# Side-chain replacements in a minibinder for SlyB

The target is the SlyB protein from Flavobacteriales, possibly a single domain of it.

Target sequence: MIKNLLTSSALVLSFTLISFNAKAQENDISVMKQQSEVLKLNADLMDKKIDWEKEKQNNTKIQASVASLNKKSDNETDDYHPSKDPKDTAKDAKNAAKILKLTESANKDLERSNNKMIDIEGDIRKLEKKLEKLKYTVELKEK

Starting binder sequence: MSEKFFSFSGRPLTSEELQEALSMLAFMIRYLEPINSNEDAEEVFSENEYYFAPPDSPDDGSYIAFRDENGEVLLRLRRKQ

Computed backbone of the complex, before any changes:
């Protein structure tokens, strides 16, 4: 939608434009700067919310990886039978160690993702506090 | 409620709404950020009048709205009550 607005040559109603021009000539710069700050803070807020959604998607993927590795680890534990042949026992131990390393790495990725989401949430709260102090709010058209 | 608008803090935004809002805000900020005088403001608004509409109501207290290709207001500033 916005791309069409930016590329559109659609005519805006001229009578509305005449009224707008009259108000622009009487603008108070301090009011305009506060309105610009409100727009900027809301843009930063939207950007942070998008960052949160992207990280939530990454977080979900990492959780799925951890779940898959836990299932693989459980199967290895359930199926592990020490054999009399030391060669088979060593191979089984090496496979179990490999799965443990992959699981540890995935859990570290999950911790980093969780911490990143917490940080983004903190940034969002800070921006919302700044907006609460200003005299203007931004509204979107509902559908 | 009757005006078909909602504030950003009034409800969660969908992913599509977030991206659309950011695009509109970024566009508006590009033209409004360099304003440092009444002369700057007059120039910006006169040159971009089809994107920046006055409020529909004189009691709105807002001077800034953003329109779509059909002239419908998509985003506006409102003075807090």
């Amino acid at each position: 939608m916005i791309k069409n607005l930016l590329t559109s040559s659609a005519l805006v109603l001229s009578f509305t434009l005449i009224s707008f021009n009259a108000k622009a000539q009487e603008n108070d710069i301090s009011v305009m700067k506060q309105q610009s700050e409100v727009l900027k803070l809301n843009a930063d807020l939207m950007d942070k919310k998008i960052d949160w959604e992207k990280e939530k998607q990454n977080n979900t993927k990492i959780q799925a990886s951890v779940a898959s590795l836990n299932k693989k680890s459980d199967n290895e534990t359930d199926d592990y039978h020490p054999s009399k042949d030391p060669k088979d026992t060593a191979k089984d131990a090496k496979n179990a160690a490999k799965i443990l390393k992959l699981t540890e790495s995935a859990n570290k990725d999950l911790e980093r993702s969780n911490n990143k989401m917490i940080d983004i949430e903190g940034d969002i709260r800070k921006l919302e506090k700044k907006l609460e102090k200003l005299k203007y709010t931004v509204e979107l058209k509902e559908k | 409620m009757s005006e078909k608008f909602f504030s950003f803090s009034g409800r969660p935004l969908t992913s599509e709404e977030l991206q659309e809002a950011l695009s509109m805000l970024a566009f508006m900020i590009r033209y409004l950020e360099p304003i440092n005088s009444n002369e700057d403001a007059e120039e910006v608004f006169s040159e971009n009048e089809y994107y920046f509409a006055p409020p529909d109501s004189p009691d709105d207290g807002s001077y800034i709205a953003f329109r779509d290709e059909n002239g419908e207001v998509l985003l506006r500033l409102r003075r807090k009550q």

All structures here, and all verdicts on whether binding rises, falls or holds, are computed rather than measured.

## Mutant 1

Q: Binder Phe8 packs against target Asn42, Met46, Val138 and Leu140, and binder Leu75 against the last two. Would F8V and L75M make the predicted complex more or less stable?

A: More stable, so this becomes the current lead. The binder shifts, and Val8 gives up target Asn42 but gains a backbone hydrogen bond to Val138. Met75 keeps its predecessor's partners. The smaller valine may let the backbones pair more closely, though neither replacement is tested alone.

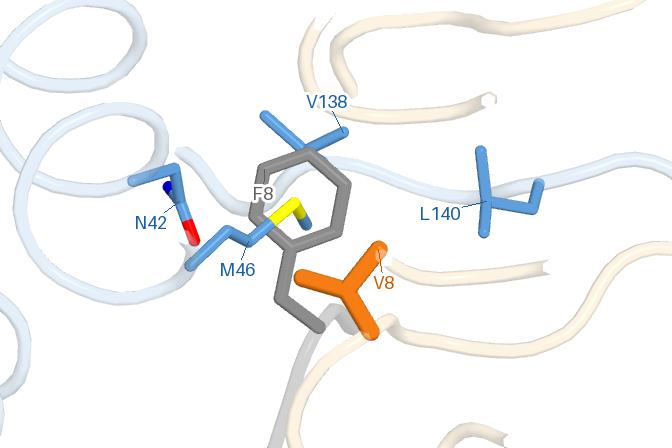
F8V beside target Asn42, Met46, Val138 and Leu140, with the old side chain gray, the new one orange and target residues blue. Dashes in these pictures mark polar contacts in a single prediction; some don't hold up in repeat predictions, and the text doesn't count them.

## Mutant 2

Q: Binder Glu49 has no steady partner, while Arg76 forms a salt bridge and backbone bond with target Glu139. How does E49Y with R76K fare in prediction?

A: About equally, and the lead stays. Tyr49 reaches target Ser14 and Ile18, while Lys76 keeps the backbone bond without the bridge. That bridge may be dispensable, or its loss offset.

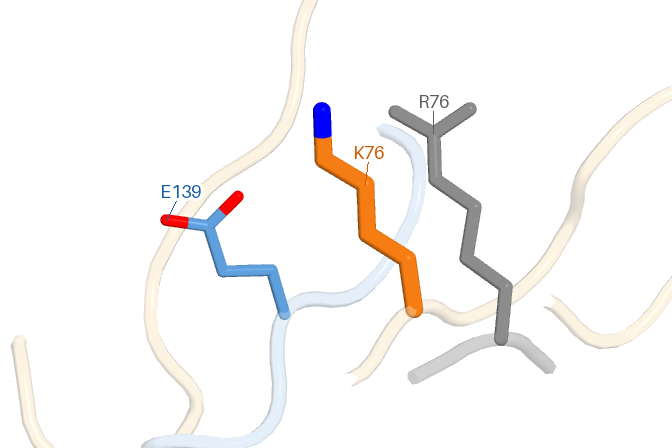
R76K beside target Glu139.

## Mutant 3

Q: Binder Phe6 lies against target Leu140, Lys141 and Glu142, and Arg11 forms a salt bridge with Glu142. Would F6Q and R11K tighten or loosen the modelled grip?

A: Neither, likely, so neither is kept. In a shifted pose, Lys11 only grazes target Glu142, but Gln6 hydrogen-bonds to it, perhaps compensating. The backbone bond to target Leu140 survives.

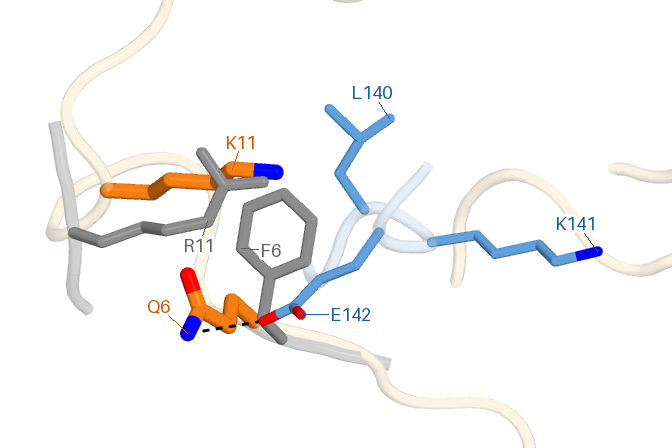
F6Q and R11K beside target Leu140, Lys141 and Glu142.

## Mutant 4

Q: Binder Lys4 bonds to target Glu142's backbone, Gln19 brushes Ile50, Leu22 meets Ala43 and Asp47, and Ala41 meets Met32. True or false: K4R, Q19V, L22A and A41F barely change predicted binding.

A: True, and the lead stands. Arg4 adds a salt bridge to target Glu142, possibly balancing the packing lost by Ala22 and Phe41. Val19 remains marginal.

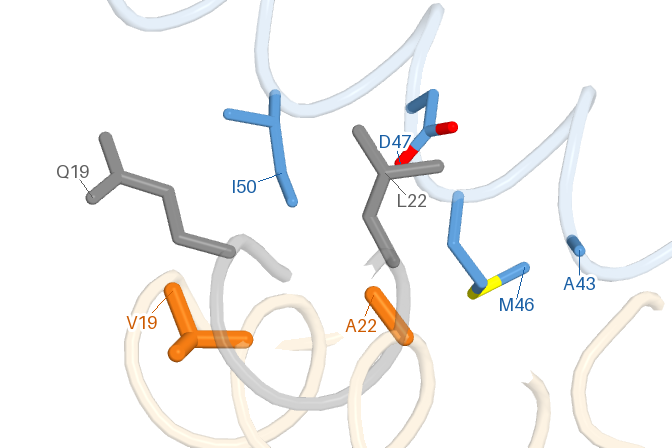
L22A and Q19V beside target Ala43, Met46, Asp47 and Ile50.

## Mutant 5

Q: Binder Phe6 and Val8 pair with the target strand at Leu140 and Val138, Ala21 touches Met46 and Leu140, and Phe45 touches Met32. Would F6M, V8A, A21S and F45L raise or lower predicted stability?

A: Lower it greatly, so they are dropped. Met6 and Leu45 lose their partners, Ser21 keeps only target Met46, and Ala8 moves to target Glu142. The binder's first strand appears to slip out of register.

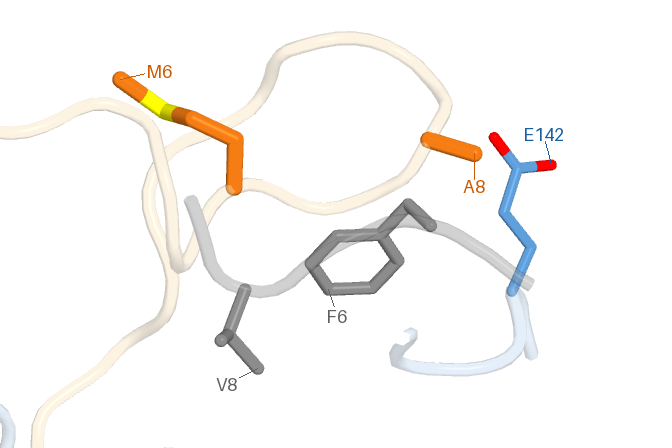
Overlay of V8A and F6M near target Glu142.

## Mutant 6

Q: Binder Asn36 skims target Ile29 and Lys33, and Leu74 bonds to Lys141's backbone. How does N36I with L74I compare with the current lead?

A: About equally in prediction, leaving the lead in place. Ile36 packs against target Met32 and Lys33 without evident benefit. Ile74 retains the bond, which needs no particular side chain.

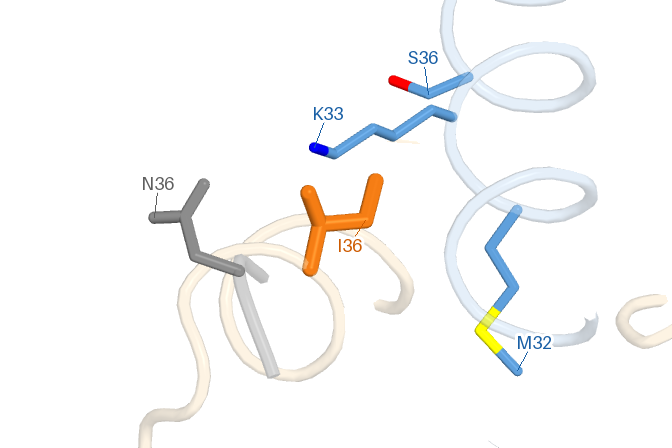
N36I beside target Met32, Lys33 and Ser36.

## Mutant 7

Q: Binder Asn36 skims target Ile29 and Lys33, Ser62 brushes Gln35, Leu74 pairs with Lys141, and Leu77 rests on Gln35, Val38 and Leu39. Would N36Y, S62I, L74S and L77N tighten or loosen the predicted grip?

A: Loosen it sharply, and the mutant is discarded. No reliable bound arrangement emerges. Polar Asn77 may suit its largely greasy site poorly, but any of the four could contribute.

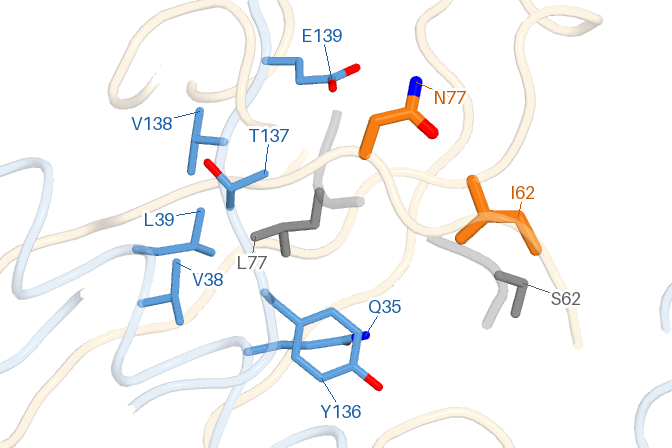
Overlay of L77N and S62I near target Gln35, Val38 and Leu39.

## Mutant 8

Q: Binder Phe6 covers target Leu140 to Glu142, Ser7 hydrogen-bonds to Thr137, Ala41 touches Met32, and Leu77 meets Gln35, Val38 and Leu39. True or false: F6Y, S7N, A41P and L77V leave predicted binding much the same.

A: False; it improves, making this the current lead. The pose shifts, and Val77 reaches target Tyr136 while keeping Gln35 and Leu39. Tyr6 still pairs with target Leu140, Asn7 rests on Thr137, and Pro41 grazes Ile29 and Lys33. Valine's preference for strands may help, though credit cannot be divided.

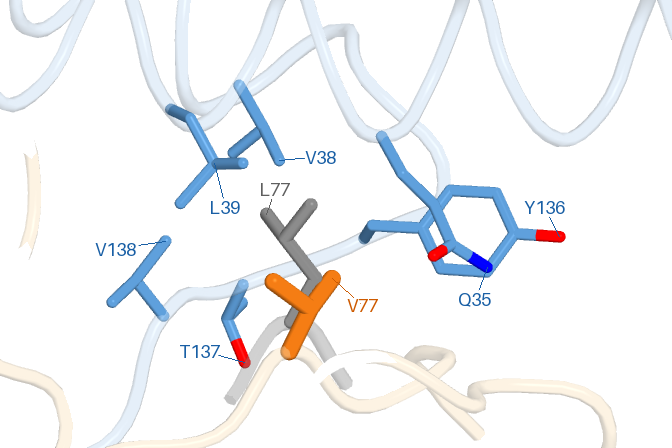
Overlay of L77V near target Gln35, Val38, Leu39 and Tyr136.

## Mutant 9

Q: Binder Ser9 skims target Asn42, Leu45, Lys49 and Leu131, Gln19 brushes Ile50, Tyr31 touches Phe15, and Ala53 has no steady partner. Would S9A, Q19E, Y31A and A53E make the modelled complex more or less stable?

A: More stable, and all four join the current lead. Glu19 settles against target Ile50, Ala9 stays peripheral, and Ala31 and Glu53 make no lasting contact. Elsewhere, binder Ala21, Pro41 and Val44 gain packing. The replaced residues' own contacts explain little of the improvement.

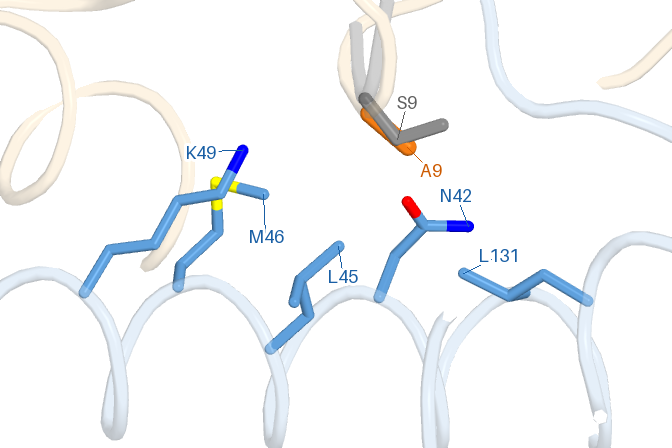
S9A beside target Asn42, Leu45, Lys49 and Leu131.

## Mutant 10

Q: Binder Ile29 lies on target Leu39 and Lys40, and Leu32 on Gln35 and Ser36. How does I29V with L32I fare in prediction?

A: About equally, so the lead stays. Val29 keeps both partners, and Ile32 trades target Gln35 for Met32. Similar hydrophobic side chains seem interchangeable here.

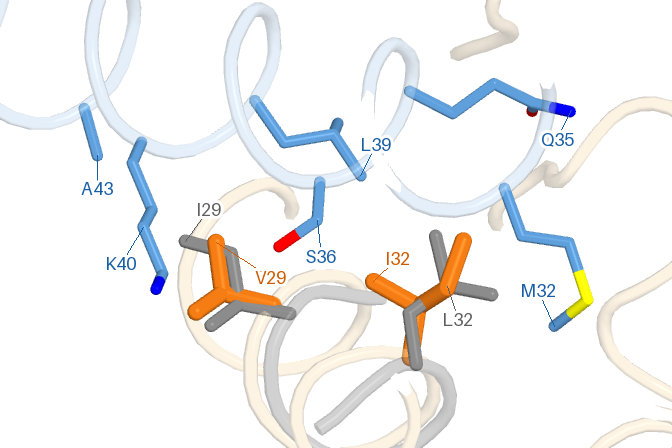
L32I and I29V beside target Met32, Gln35, Ser36, Leu39 and Lys40.

## Mutant 11

Q: Binder Ser15 grazes target Glu53, and Leu18 packs against Met46, Lys49 and Ile50. Would S15H and L18M tighten or loosen the computed grip?

A: Neither, likely, and they are not kept. His15 reaches target Ile50, while Met18 preserves leucine's contacts, probably because it is similarly sized and nonpolar.

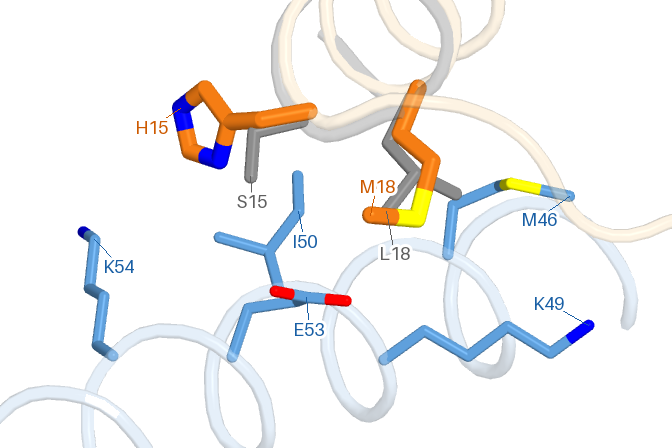
L18M and S15H beside target Met46, Lys49, Ile50 and Glu53.

## Mutant 12

Q: Binder Glu3 brushes target Glu142, Ala21 touches Met46, Leu25 meets Leu39, Asn42 and Ala43, and Glu72 forms a salt bridge with Lys141. True or false: E3N, A21N, L25F and E72Q hardly affect predicted binding.

A: False; it deteriorates badly, and the lead stands. Phe25 adds target Met46 and Val138, Asn21 adds Leu140, and Asn3 grazes Lys141. Gln72 loses the bridge, and the one between binder Glu33 and target Lys40 also goes. The bulkier residues may crowd the interface despite touching more of it.

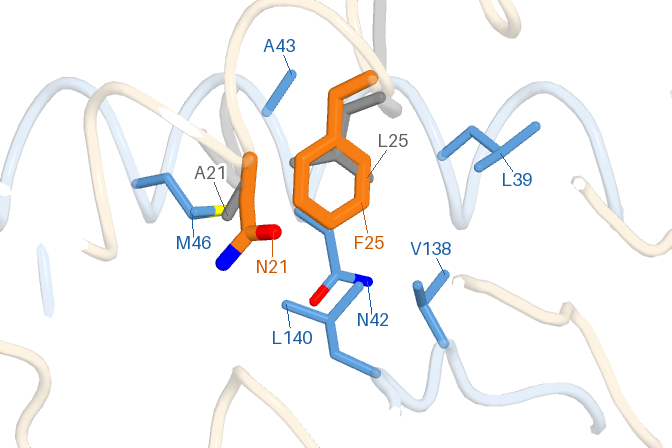
Overlay of L25F and A21N near target Leu39, Met46, Val138 and Leu140.

## Mutant 13

Q: Binder Leu22 touches target Ala43, Met46 and Asp47, Ile35 touches Met32 and Lys33, Val77 sits among Gln35, Val38, Leu39 and Tyr136, and Arg78 meets Thr137 and Glu139. Would L22R, I35E, V77R and R78M raise or lower predicted stability?

A: Lower it severely, so none is kept. The model cannot place the binder with confidence. Three hydrophobic contact residues become charged, and burying those charges is probably costly.

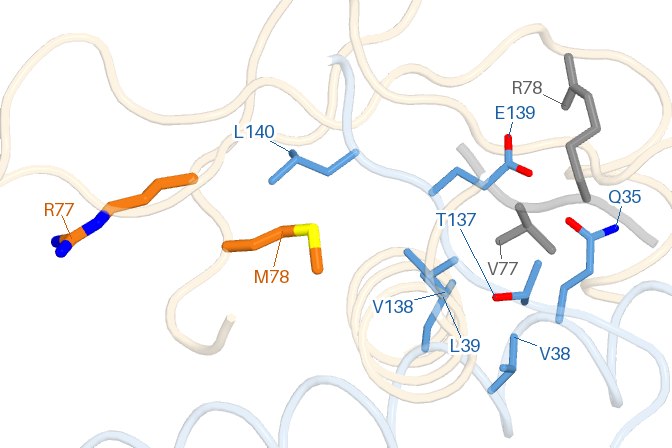
Overlay of V77R and R78M near target Val38, Leu39, Thr137 and Glu139.

## Mutant 14

Q: Binder Glu72 forms a salt bridge with target Lys141, and Met75 packs against Val138 and Leu140. How does E72N with M75W fare in prediction?

A: Far worse, and it is set aside. The binder docks differently, with Asn72 unpartnered and Trp75 against target Gln35. Tryptophan may be too large for the original site, and the lost bridge may also matter.

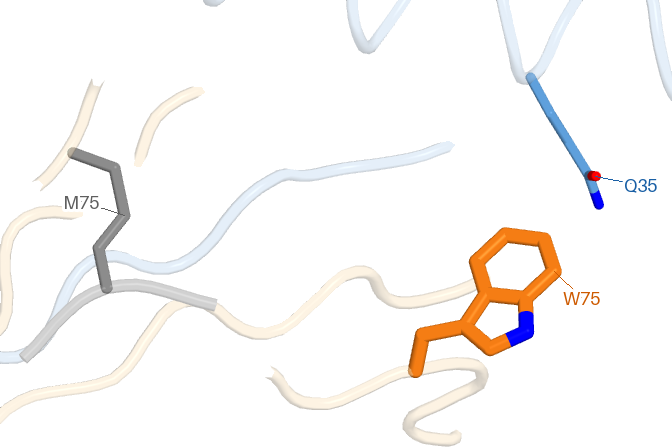
Overlay of M75W near target Gln35.

## Mutant 15

Q: Binder Asn7 skims target Thr137 to Glu139, Leu22 meets Ala43, Met46 and Asp47, Met28 touches Leu39, and Met75 touches Val138 and Leu140. Would N7D, L22H, M28Y and M75I tighten or loosen the predicted grip?

A: Loosen it, so the lead stays. Asp7 hydrogen-bonds to target Thr137, but His22 trades Ala43 for Ile50, Tyr28 loses Leu39 and Ile75 loses Val138. Poorer central packing probably outweighs the new bond.

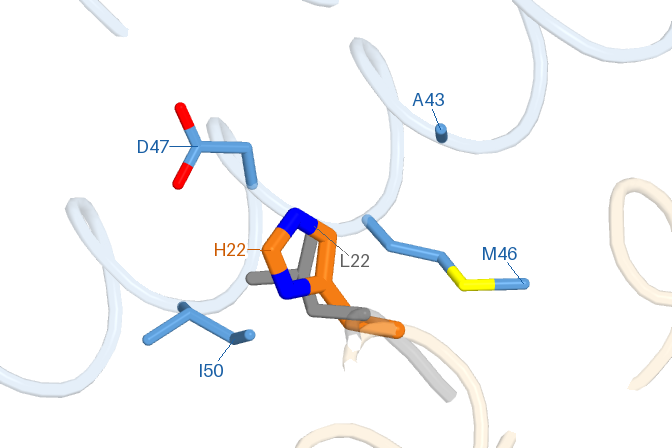
L22H beside target Ala43, Met46, Asp47 and Ile50.

## Mutant 16

Q: Binder Phe5 covers target Glu139 to Lys141, Leu32 meets Gln35 and Ser36, Pro41 meets Asp28 and Ile29, and Val77 touches Gln35, Val38, Leu39 and Tyr136. True or false: F5L, L32R, P41G and V77Q change predicted binding very little.

A: False; it deteriorates steeply, and the mutant is dropped. No dependable complex is modelled. A polar residue at binder position 77 is again a suspect, though never an isolated one.

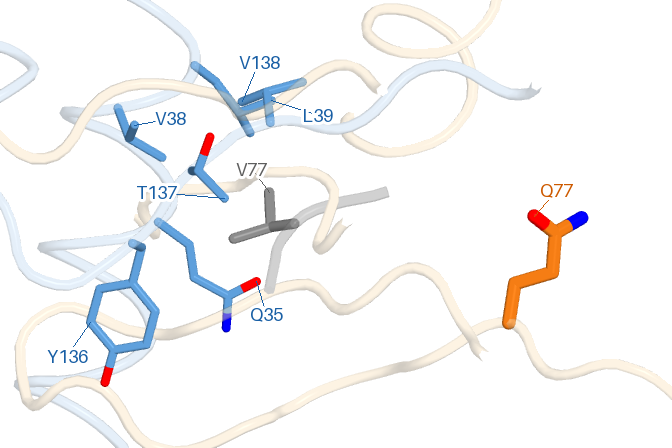
Overlay of V77Q near target Gln35, Val38, Leu39 and Tyr136.

## Mutant 17

Q: Binder Phe5 covers target Glu139 to Lys141, Leu22 meets Ala43, Met46 and Asp47, Leu25 meets Leu39, Asn42 and Ala43, and Phe45 touches Met32. Would F5V, L22D, L25F and F45H make the predicted complex more or less stable?

A: Much less stable, leaving the lead unchanged. Asp22 sits near target Asp47, where like charges probably repel. Phe25 again spreads to target Met46 and Val138, while Val5 loses Lys141 and His45 loses Met32.

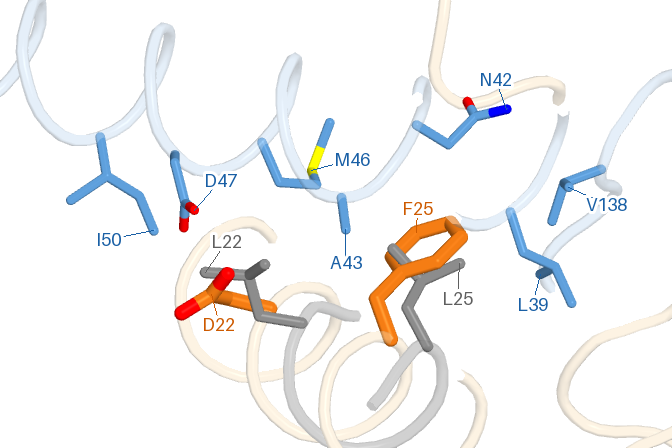
L25F and L22D beside target Leu39, Ala43, Met46, Asp47 and Val138.

## Mutant 18

Q: Binder Leu25 packs against target Leu39, Asn42 and Ala43, Gly61 skims Asp28 and Val31, Ile64's backbone bonds to Gln35, and Val73 grazes Lys141. How does the L25Y, G61V, I64Y and V73W mutant fare in prediction?

A: Far worse, so it is not kept. The binder finds no convincing position on the target. Every replacement adds bulk, which suggests crowding.

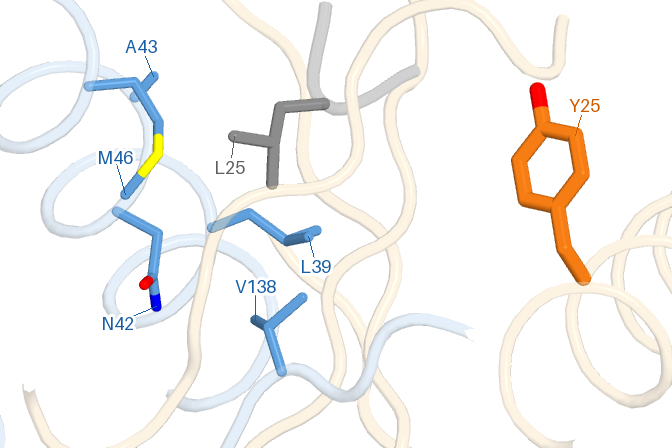
Overlay of L25Y near target Leu39, Asn42, Ala43, Met46 and Val138.

## The best design

Mutant 9 is best overall, with predicted binding far better than at the start. It carries F6Y, S7N, F8V, S9A, Q19E, Y31A, A41P, A53E, L75M and L77V.

Final binder sequence: MSEKFYNVAGRPLTSEELEEALSMLAFMIRALEPINSNEDPEEVFSENEYYFEPPDSPDDGSYIAFRDENGEVLMRVRRKQ

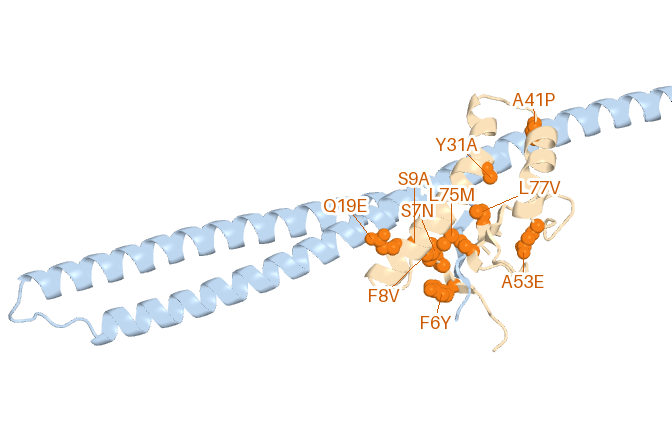
The whole final complex, with the target pale blue, the binder pale orange and side chains that differ from the start as orange spheres.

## What this target wants

The predictions favor backbone pairing along target Lys135 to Glu142, supplied by binder positions 4, 6, 8, 74, 76, 78 and 80. Side chains can vary at 4, 6, 74 and 76 while that pairing holds.

They also favor modestly sized hydrophobic side chains against target Leu39, Met46, Val138 and Leu140, such as binder Val8, Leu18, Ala21, Leu25, Ile29, Met75 and Val77, with Phe45 on target Met32. Binder Glu72 opposite target Lys141 seems worth keeping, whereas the salt bridges from binder Arg11 and Arg76 appear replaceable.

The predictions disfavor aromatic residues at binder position 25, tryptophan at 75, polar or charged residues at 22 and 77, and especially an acid facing target Asp47. Each of these appears only alongside other replacements, so the individual cautions remain inferences.